# Reading the interface between a minibinder and RatA

The target is the ribosome association toxin RatA from Alphaproteobacteria, or possibly one domain of it. Its binding site combines a strand and loop rich in aromatic residues with a hydrophobic helical face bordered by lysines.

Target sequence: MFMSIHSQEYLSDHSVKQIYSLITDIESYPEFLPWCGEAKVIDKFDNTIIADLSISFKYLTERYRSEVKLAPPKKSRAKIEVSTISGPFKYLNTTWELSSKGKGTLIKFNIDFCFKSTVLQKIIGIFFNKACEKMLAAFVSRANELYGK

Starting minibinder, 93 residues: EKRLLTKEQIRDMFLAVAEWFEENGIELTESDADVEPDEESNRIFDQLVQYYFNGGSVKEFLARKAKELGPARARRIFVAILAMLFIMWILSQ

Modelled complex:
Amino acid sequence: MFMSIHSQEYLSDHSVKQIYSLITDIESYPEFLPWCGEAKVIDKFDNTIIADLSISFKYLTERYRSEVKLAPPKKSRAKIEVSTISGPFKYLNTTWELSSKGKGTLIKFNIDFCFKSTVLQKIIGIFFNKACEKMLAAFVSRANELYGK
Amino acid sequence: EKRLLTKEQIRDMFLAVAEWFEENGIELTESDADVEPDEESNRIFDQLVQYYFNGGSVKEFLARKAKELGPARARRIFVAILAMLFIMWILSQ
Repeated sequence: MFMSIHSQEYLSDHSVKQIYSLITDIESYPEFLPWCGEAKVIDKFDNTIIADLSISFKYLTERYRSEVKLAPPKKSRAKIEVSTISGPFKYLNTTWELSSKGKGTLIKFNIDFCFKSTVLQKIIGIFFNKACEKMLAAFVSRANELYGK
Repeated sequence: EKRLLTKEQIRDMFLAVAEWFEENGIELTESDADVEPDEESNRIFDQLVQYYFNGGSVKEFLARKAKELGPARARRIFVAILAMLFIMWILSQ
């Protein structure tokens, strides 16, 4: 049994407020995430969003209700946390951390996960890194579309 | 209406393909993650899913297809299938 943390960093030209607004605008996800069919915010309270999402890819169609915990921009920093528990993963936790760097934003995308098999660990590591890169790239591309570049 | 796989079926198929790779000494590299599925890979994946829905074994299917395709084509196609199953599995969370 191995615990792993996957981290990616990207320096965006856009402000923390702009990137935070993009990540938290969940109802716009179907416009740029190709696996996302529908996204609807069901409730907002305190710093929590409850949203229903429809995800489709190949032979999968699922509808989820997600809990998203927010730390809105304050002192040039923001955070978004999504907590999940997965099948062969003992847990899977996703965190977006945003901080000002120059005129732009340093985006840290962190995933904490635990899985049971050495074979799974290697295979998951290879594909997971690419999947994380593609997901982050979709948000980066959307930021450029929305905010100019 | 398209017949869908459950998240448990996706997990089980993913694990079966991964185990077949281990049993046959196939080692993945980071460049394998850049492999894009092509029309042939999608067709064979659809055949695998149909075989699975009919009660067939994932590993038995892979063994037969490996003999038909030869080692290089089979490896490329099976890596693409593993990637598609992985994406479905992650998205099912």

All structures and binding effects described here are computed predictions, not laboratory measurements. Each variant is built from, and compared with, the best design so far, called the working design. Substitutions are always in the binder.

## Around the target's Y59 and L60

Is it true that L to F at position 5, with D to N at position 46, loosens binding?

Result: True, predicted binding is weaker. Binder L5 and D46 both hydrogen-bond to target Y59, L5 through its backbone. The variant cannot be placed reliably on the target, so neither substitution can be singled out.

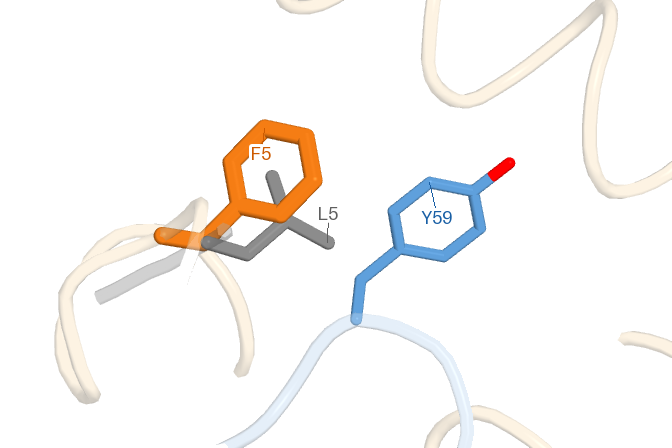
L to F at position 5, laid onto the earlier pose, with the old side chain gray, the new one orange and target Y59 blue. The close-ups each come from a single predicted structure, whose polar contacts are dashed; the text follows the consensus of the predictions, so the two can differ.

What does K to R at position 2 do to binding strength?

Result: Predicted strength is about the same, and K2 stays. Arginine keeps the positive charge and this loop's contact with target Y59, but loses a hydrogen bond to the backbone of target K58.

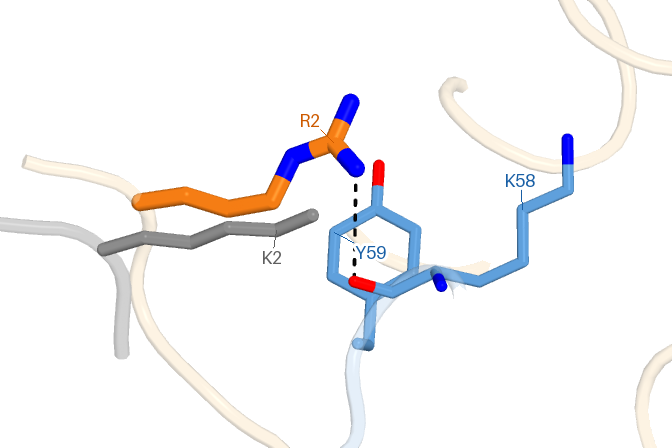
K to R at position 2, beside target K58 and Y59.

Does L to F at position 4, with W to F at position 89, help or harm?

Result: It helps predicted binding, and both are carried forward. In the binder's loop, F4 adds target L60 to its contacts with Y59 and T61. In helix 5, binder F89 trades target P88 and I124 for F115. Either change could supply the gain.

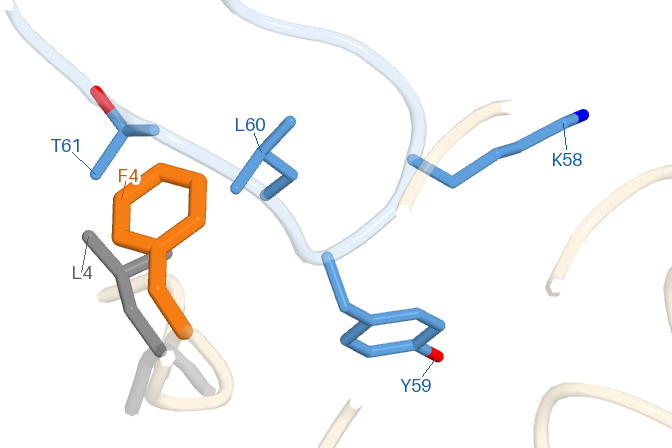
L to F at position 4, with target K58 through T61.

Does binding survive I to H at position 10, with E to D at position 22, intact?

Result: No, it is predicted to weaken. In helix 1, binder I10 rests against target L60, while E22 only grazes target V119. Polar histidine may suit that leucine poorly, but the variant yields no dependable pose to check.

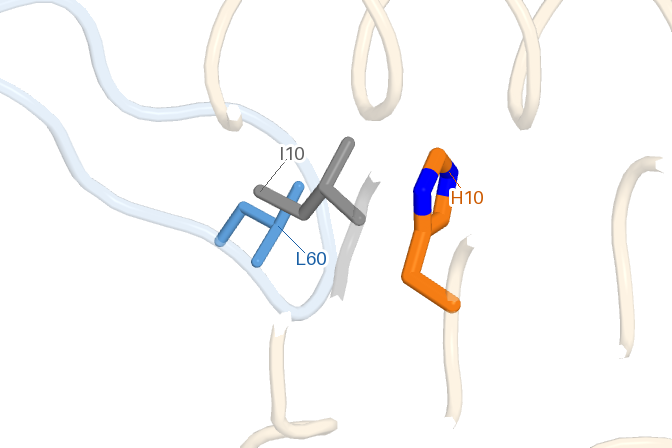
I to H at position 10, near target L60.

True or false: does combining F to Q at position 4, F to L at position 14 and N to E at position 42 weaken binding?

Result: False; modelled binding tightens, and all three are kept. Binder Q4 hydrogen-bonds to target T61 and the backbone of L60 and T61. In helix 3, E42 turns a hydrogen bond with target K58 into a salt bridge. The smaller L14 keeps target L120 but gives up I123. The new polar pairings plausibly contribute, though none is tested alone.

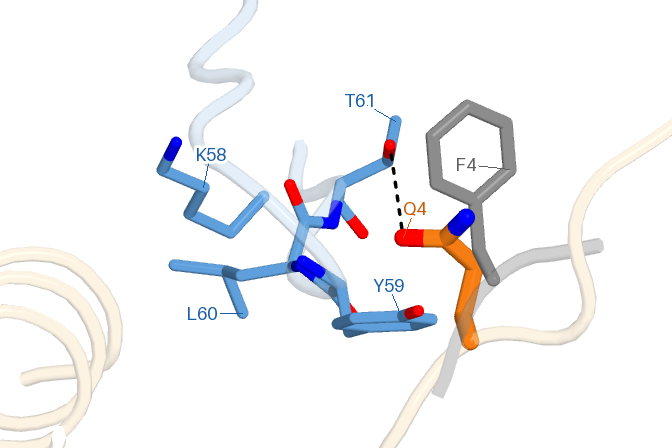
F to Q at position 4, with target K58 through T61.

How do K to L at position 2 and S to W at position 92 affect binding strength?

Result: Predicted strength falls sharply. Binder L2 still meets target Y59, while W92 in helix 5 keeps target L60 and adds E62. Binder Q4 loses its packing against Y59, so the bulky indole may be displacing its surroundings.

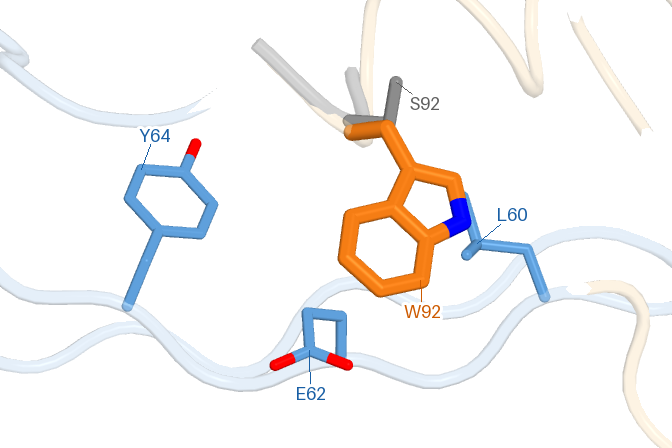
S to W at position 92, with target L60, E62 and Y64.

Do L to M at position 5, E to I at position 22 and E to D at position 42 help or harm?

Result: Neither, really, in the prediction, so the working design stands. Binder M5 keeps the backbone hydrogen bond to target Y59, and D42 keeps the salt bridge to target K58. I22 exchanges a salt bridge with target K122 for hydrophobic contact with V119.

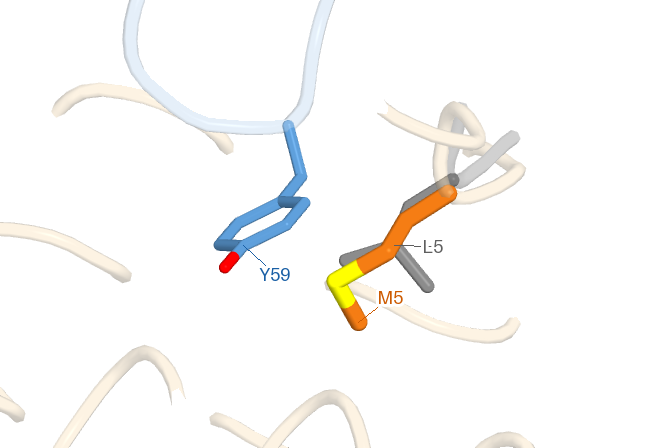
L to M at position 5, beside target Y59.

## The binder's helix 5 and its neighbours at the site

Does binding withstand F to L at position 86 together with I to P at position 90?

Result: No, it is predicted to weaken greatly. Binder F86 spans target I123, I124, F127 and F128, whereas leucine misses F128. P90 gains contact with target F89, but proline lacks the backbone hydrogen that helices rely on and may distort helix 5.

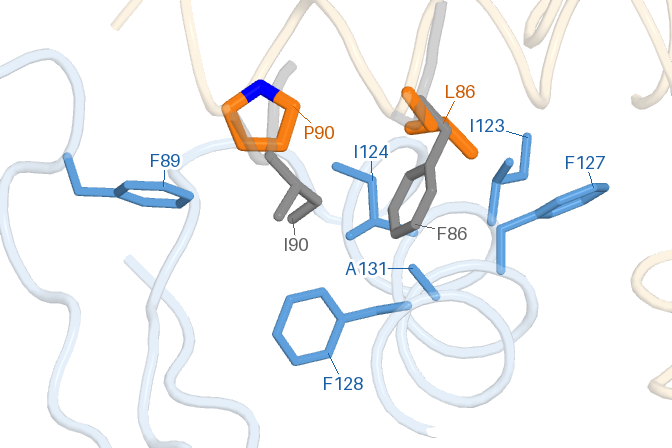
F to L at position 86 and I to P at position 90, with target F89, I123, I124, F127 and F128.

Is it true that A to L at position 33, with M to F at position 88, loosens binding?

Result: True, and the predicted loss is large. Binder A33 in helix 2 lies against target I126, F127 and K130, and M88 reaches target F57 through L60. A rigid ring may fit less well than flexible methionine, but no reliable pose emerges to confirm this.

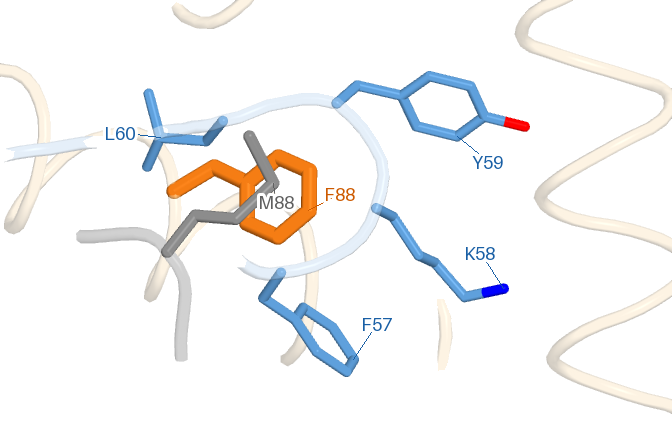
M to F at position 88, with target F57 through L60.

What is the impact of V to I at position 79 with F to W at position 89?

Result: Computed binding strength increases, and both join the working design. Binder position 79 only brushes target F127 either way. Binder F89 by now contacts just target L120, while tryptophan adds F113 and I124, making its broader ring the likelier contributor.

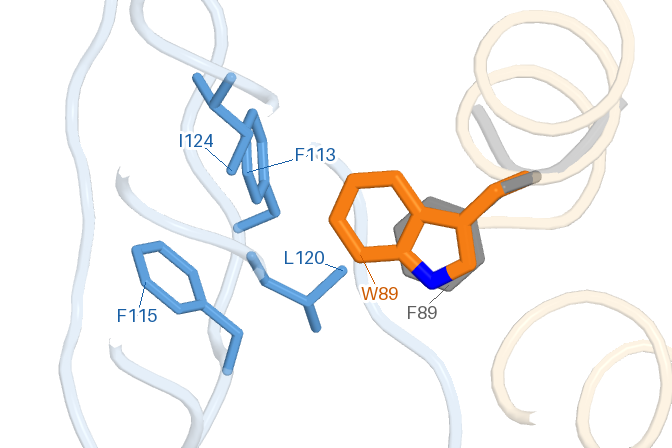
F to W at position 89, with target F113, F115, L120 and I124.

Is binding helped or harmed by R to Q at position 3, A to W at position 33 and E to D at position 36?

Result: Harmed, severely, in the prediction. Binder position 3 remains peripheral, and D36 preserves the salt bridge to target K134. W33 swaps target I126 for A131, while neighbouring binder D34 loses its salt bridge to target K130, a possible cost of accommodating tryptophan.

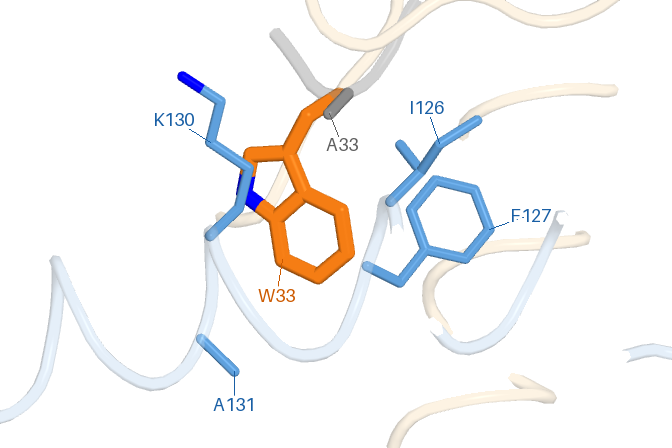
A to W at position 33, with target I126, F127, K130 and A131.

Does binding survive E to F at position 42, F to N at position 86 and L to F at position 91?

Result: No, modelled binding is far weaker. Binder F42 cannot form the salt bridge to target K58, and polar N86 retains only F127 of the target's hydrophobic patch. F91 keeps target W35 and I55 but loses F57 and a hydrogen bond to Y64. Any of these losses could matter.

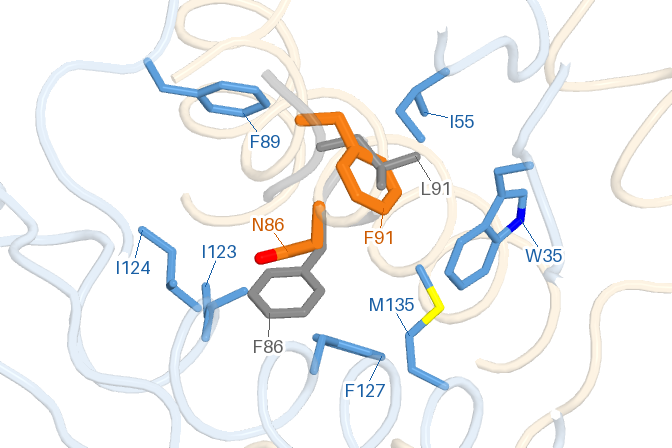
L to F at position 91 and F to N at position 86, with target W35, I55, I123, I124 and F127.

## Across the target's helical face and strand

True or false: does R to E at position 11 make binding less tight?

Result: False; it is predicted to be tighter, and E11 is kept. Both side chains, in helix 1, only skim target L120, so contacts do not explain the gain. Negative charge may better complement the site's lysines.

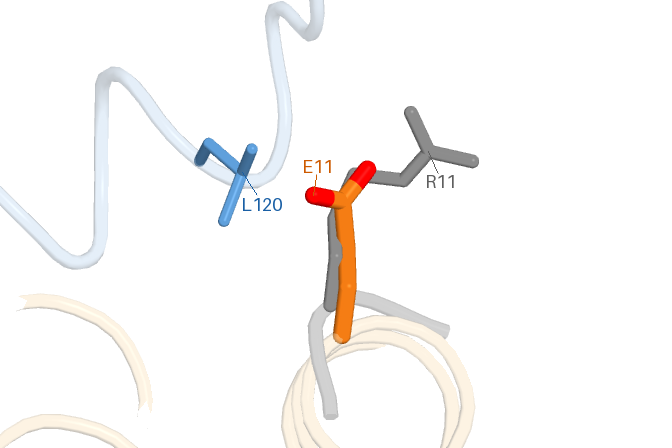
R to E at position 11, near target L120.

What happens to binding strength with E to G at position 30 and M to L at position 88?

Result: It is predicted to decrease. Branched L88 keeps target F57 and L60 but loses K58 and Y59. Glycine removes the faint contacts with target G125, I126 and N129, and may also destabilize the binder's helix 2.

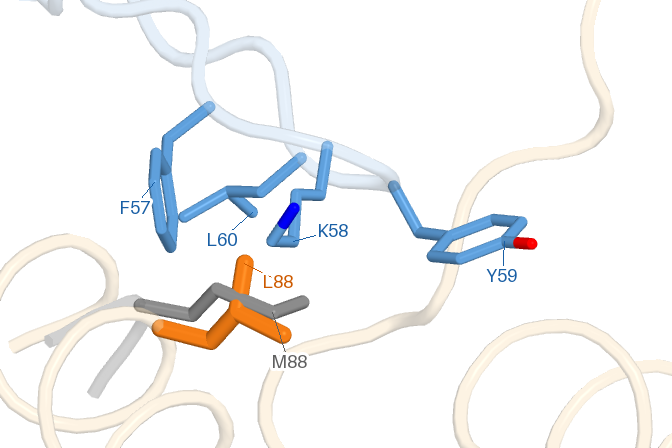
M to L at position 88, with target F57 through L60.

Does L to W at position 28, with W to F at position 89, help or harm?

Result: It harms predicted binding. In a binder loop, W28 adds target K122 to I126. Binder F89 holds only target L120, giving up F113, F115 and I124. That loss may matter here, but the same substitution earlier accompanied a gain, so context or the partner substitution counts too.

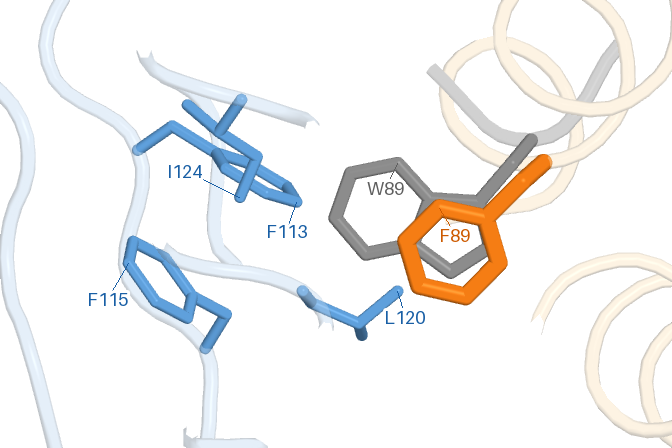
W to F at position 89, with target F113, F115, L120 and I124.

Does binding stay intact after Q to Y at position 4 and A to F at position 33?

Result: Yes, predicted binding is about equal, and the working design is unchanged. Binder Y4 gives up glutamine's hydrogen bonds but lies against target Y59, L60 and T61. F33 loses target I126 and gains A131 and K134, so size alone cannot explain the earlier results involving position 33.

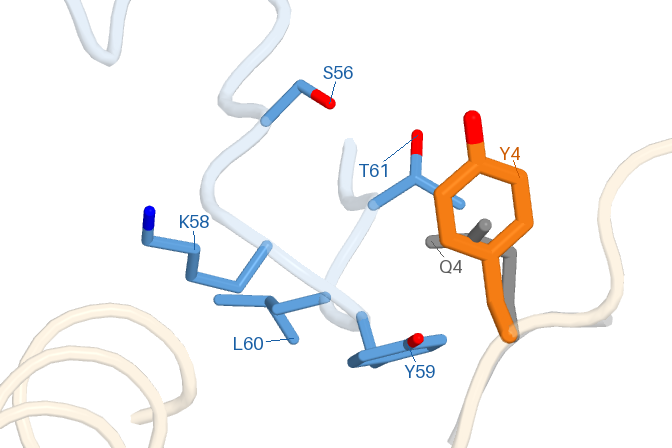
Q to Y at position 4, with target S56 and K58 through T61.

## The whole interface

The best design is the one obtained with R to E at position 11. It differs from the start by Q4, E11, L14, E42 and I79, and is predicted to bind far better, with a confidently modelled interface.

Final sequence: EKRQLTKEQIEDMLLAVAEWFEENGIELTESDADVEPDEESERIFDQLVQYYFNGGSVKEFLARKAKELGPARARRIFIAILAMLFIMWILSQ

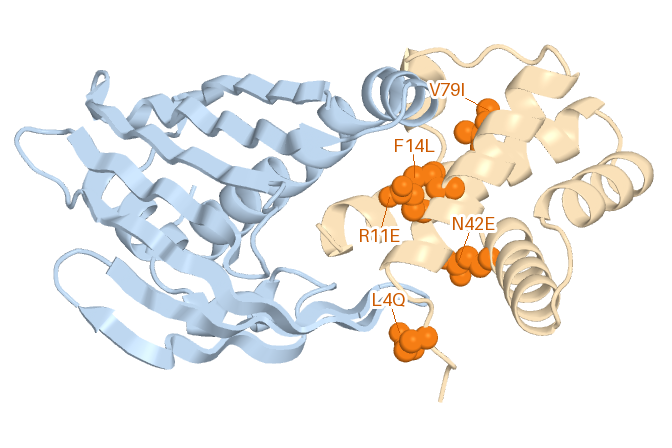
The final complex, with the target pale blue, the binder pale orange and side chains that differ from the start as orange spheres.

The predictions favor a hydrophobic face on the binder's helix 5: aromatic F86 against the target's helical patch, flexible M88 across target F57 through L60, broad W89 near target F113 and I124, and L91 by target W35. Beside it, the binder's first loop hydrogen-bonds to the target backbone, with position 4 accepting glutamine or an aromatic ring. At the rim, the favored design pairs acidic residues at positions 34, 36 and 42 with target K130, K134 and K58, and glutamate is preferred to arginine at position 11, the only gain traced to a single substitution.

The predictions disfavor variants with proline in helix 5, a smaller or polar residue at 86, leucine or phenylalanine at 88, histidine at 10, or tryptophan at 92. Position 33 also calls for caution with leucine and tryptophan. Each of these came with other substitutions, so its individual cost remains an inference.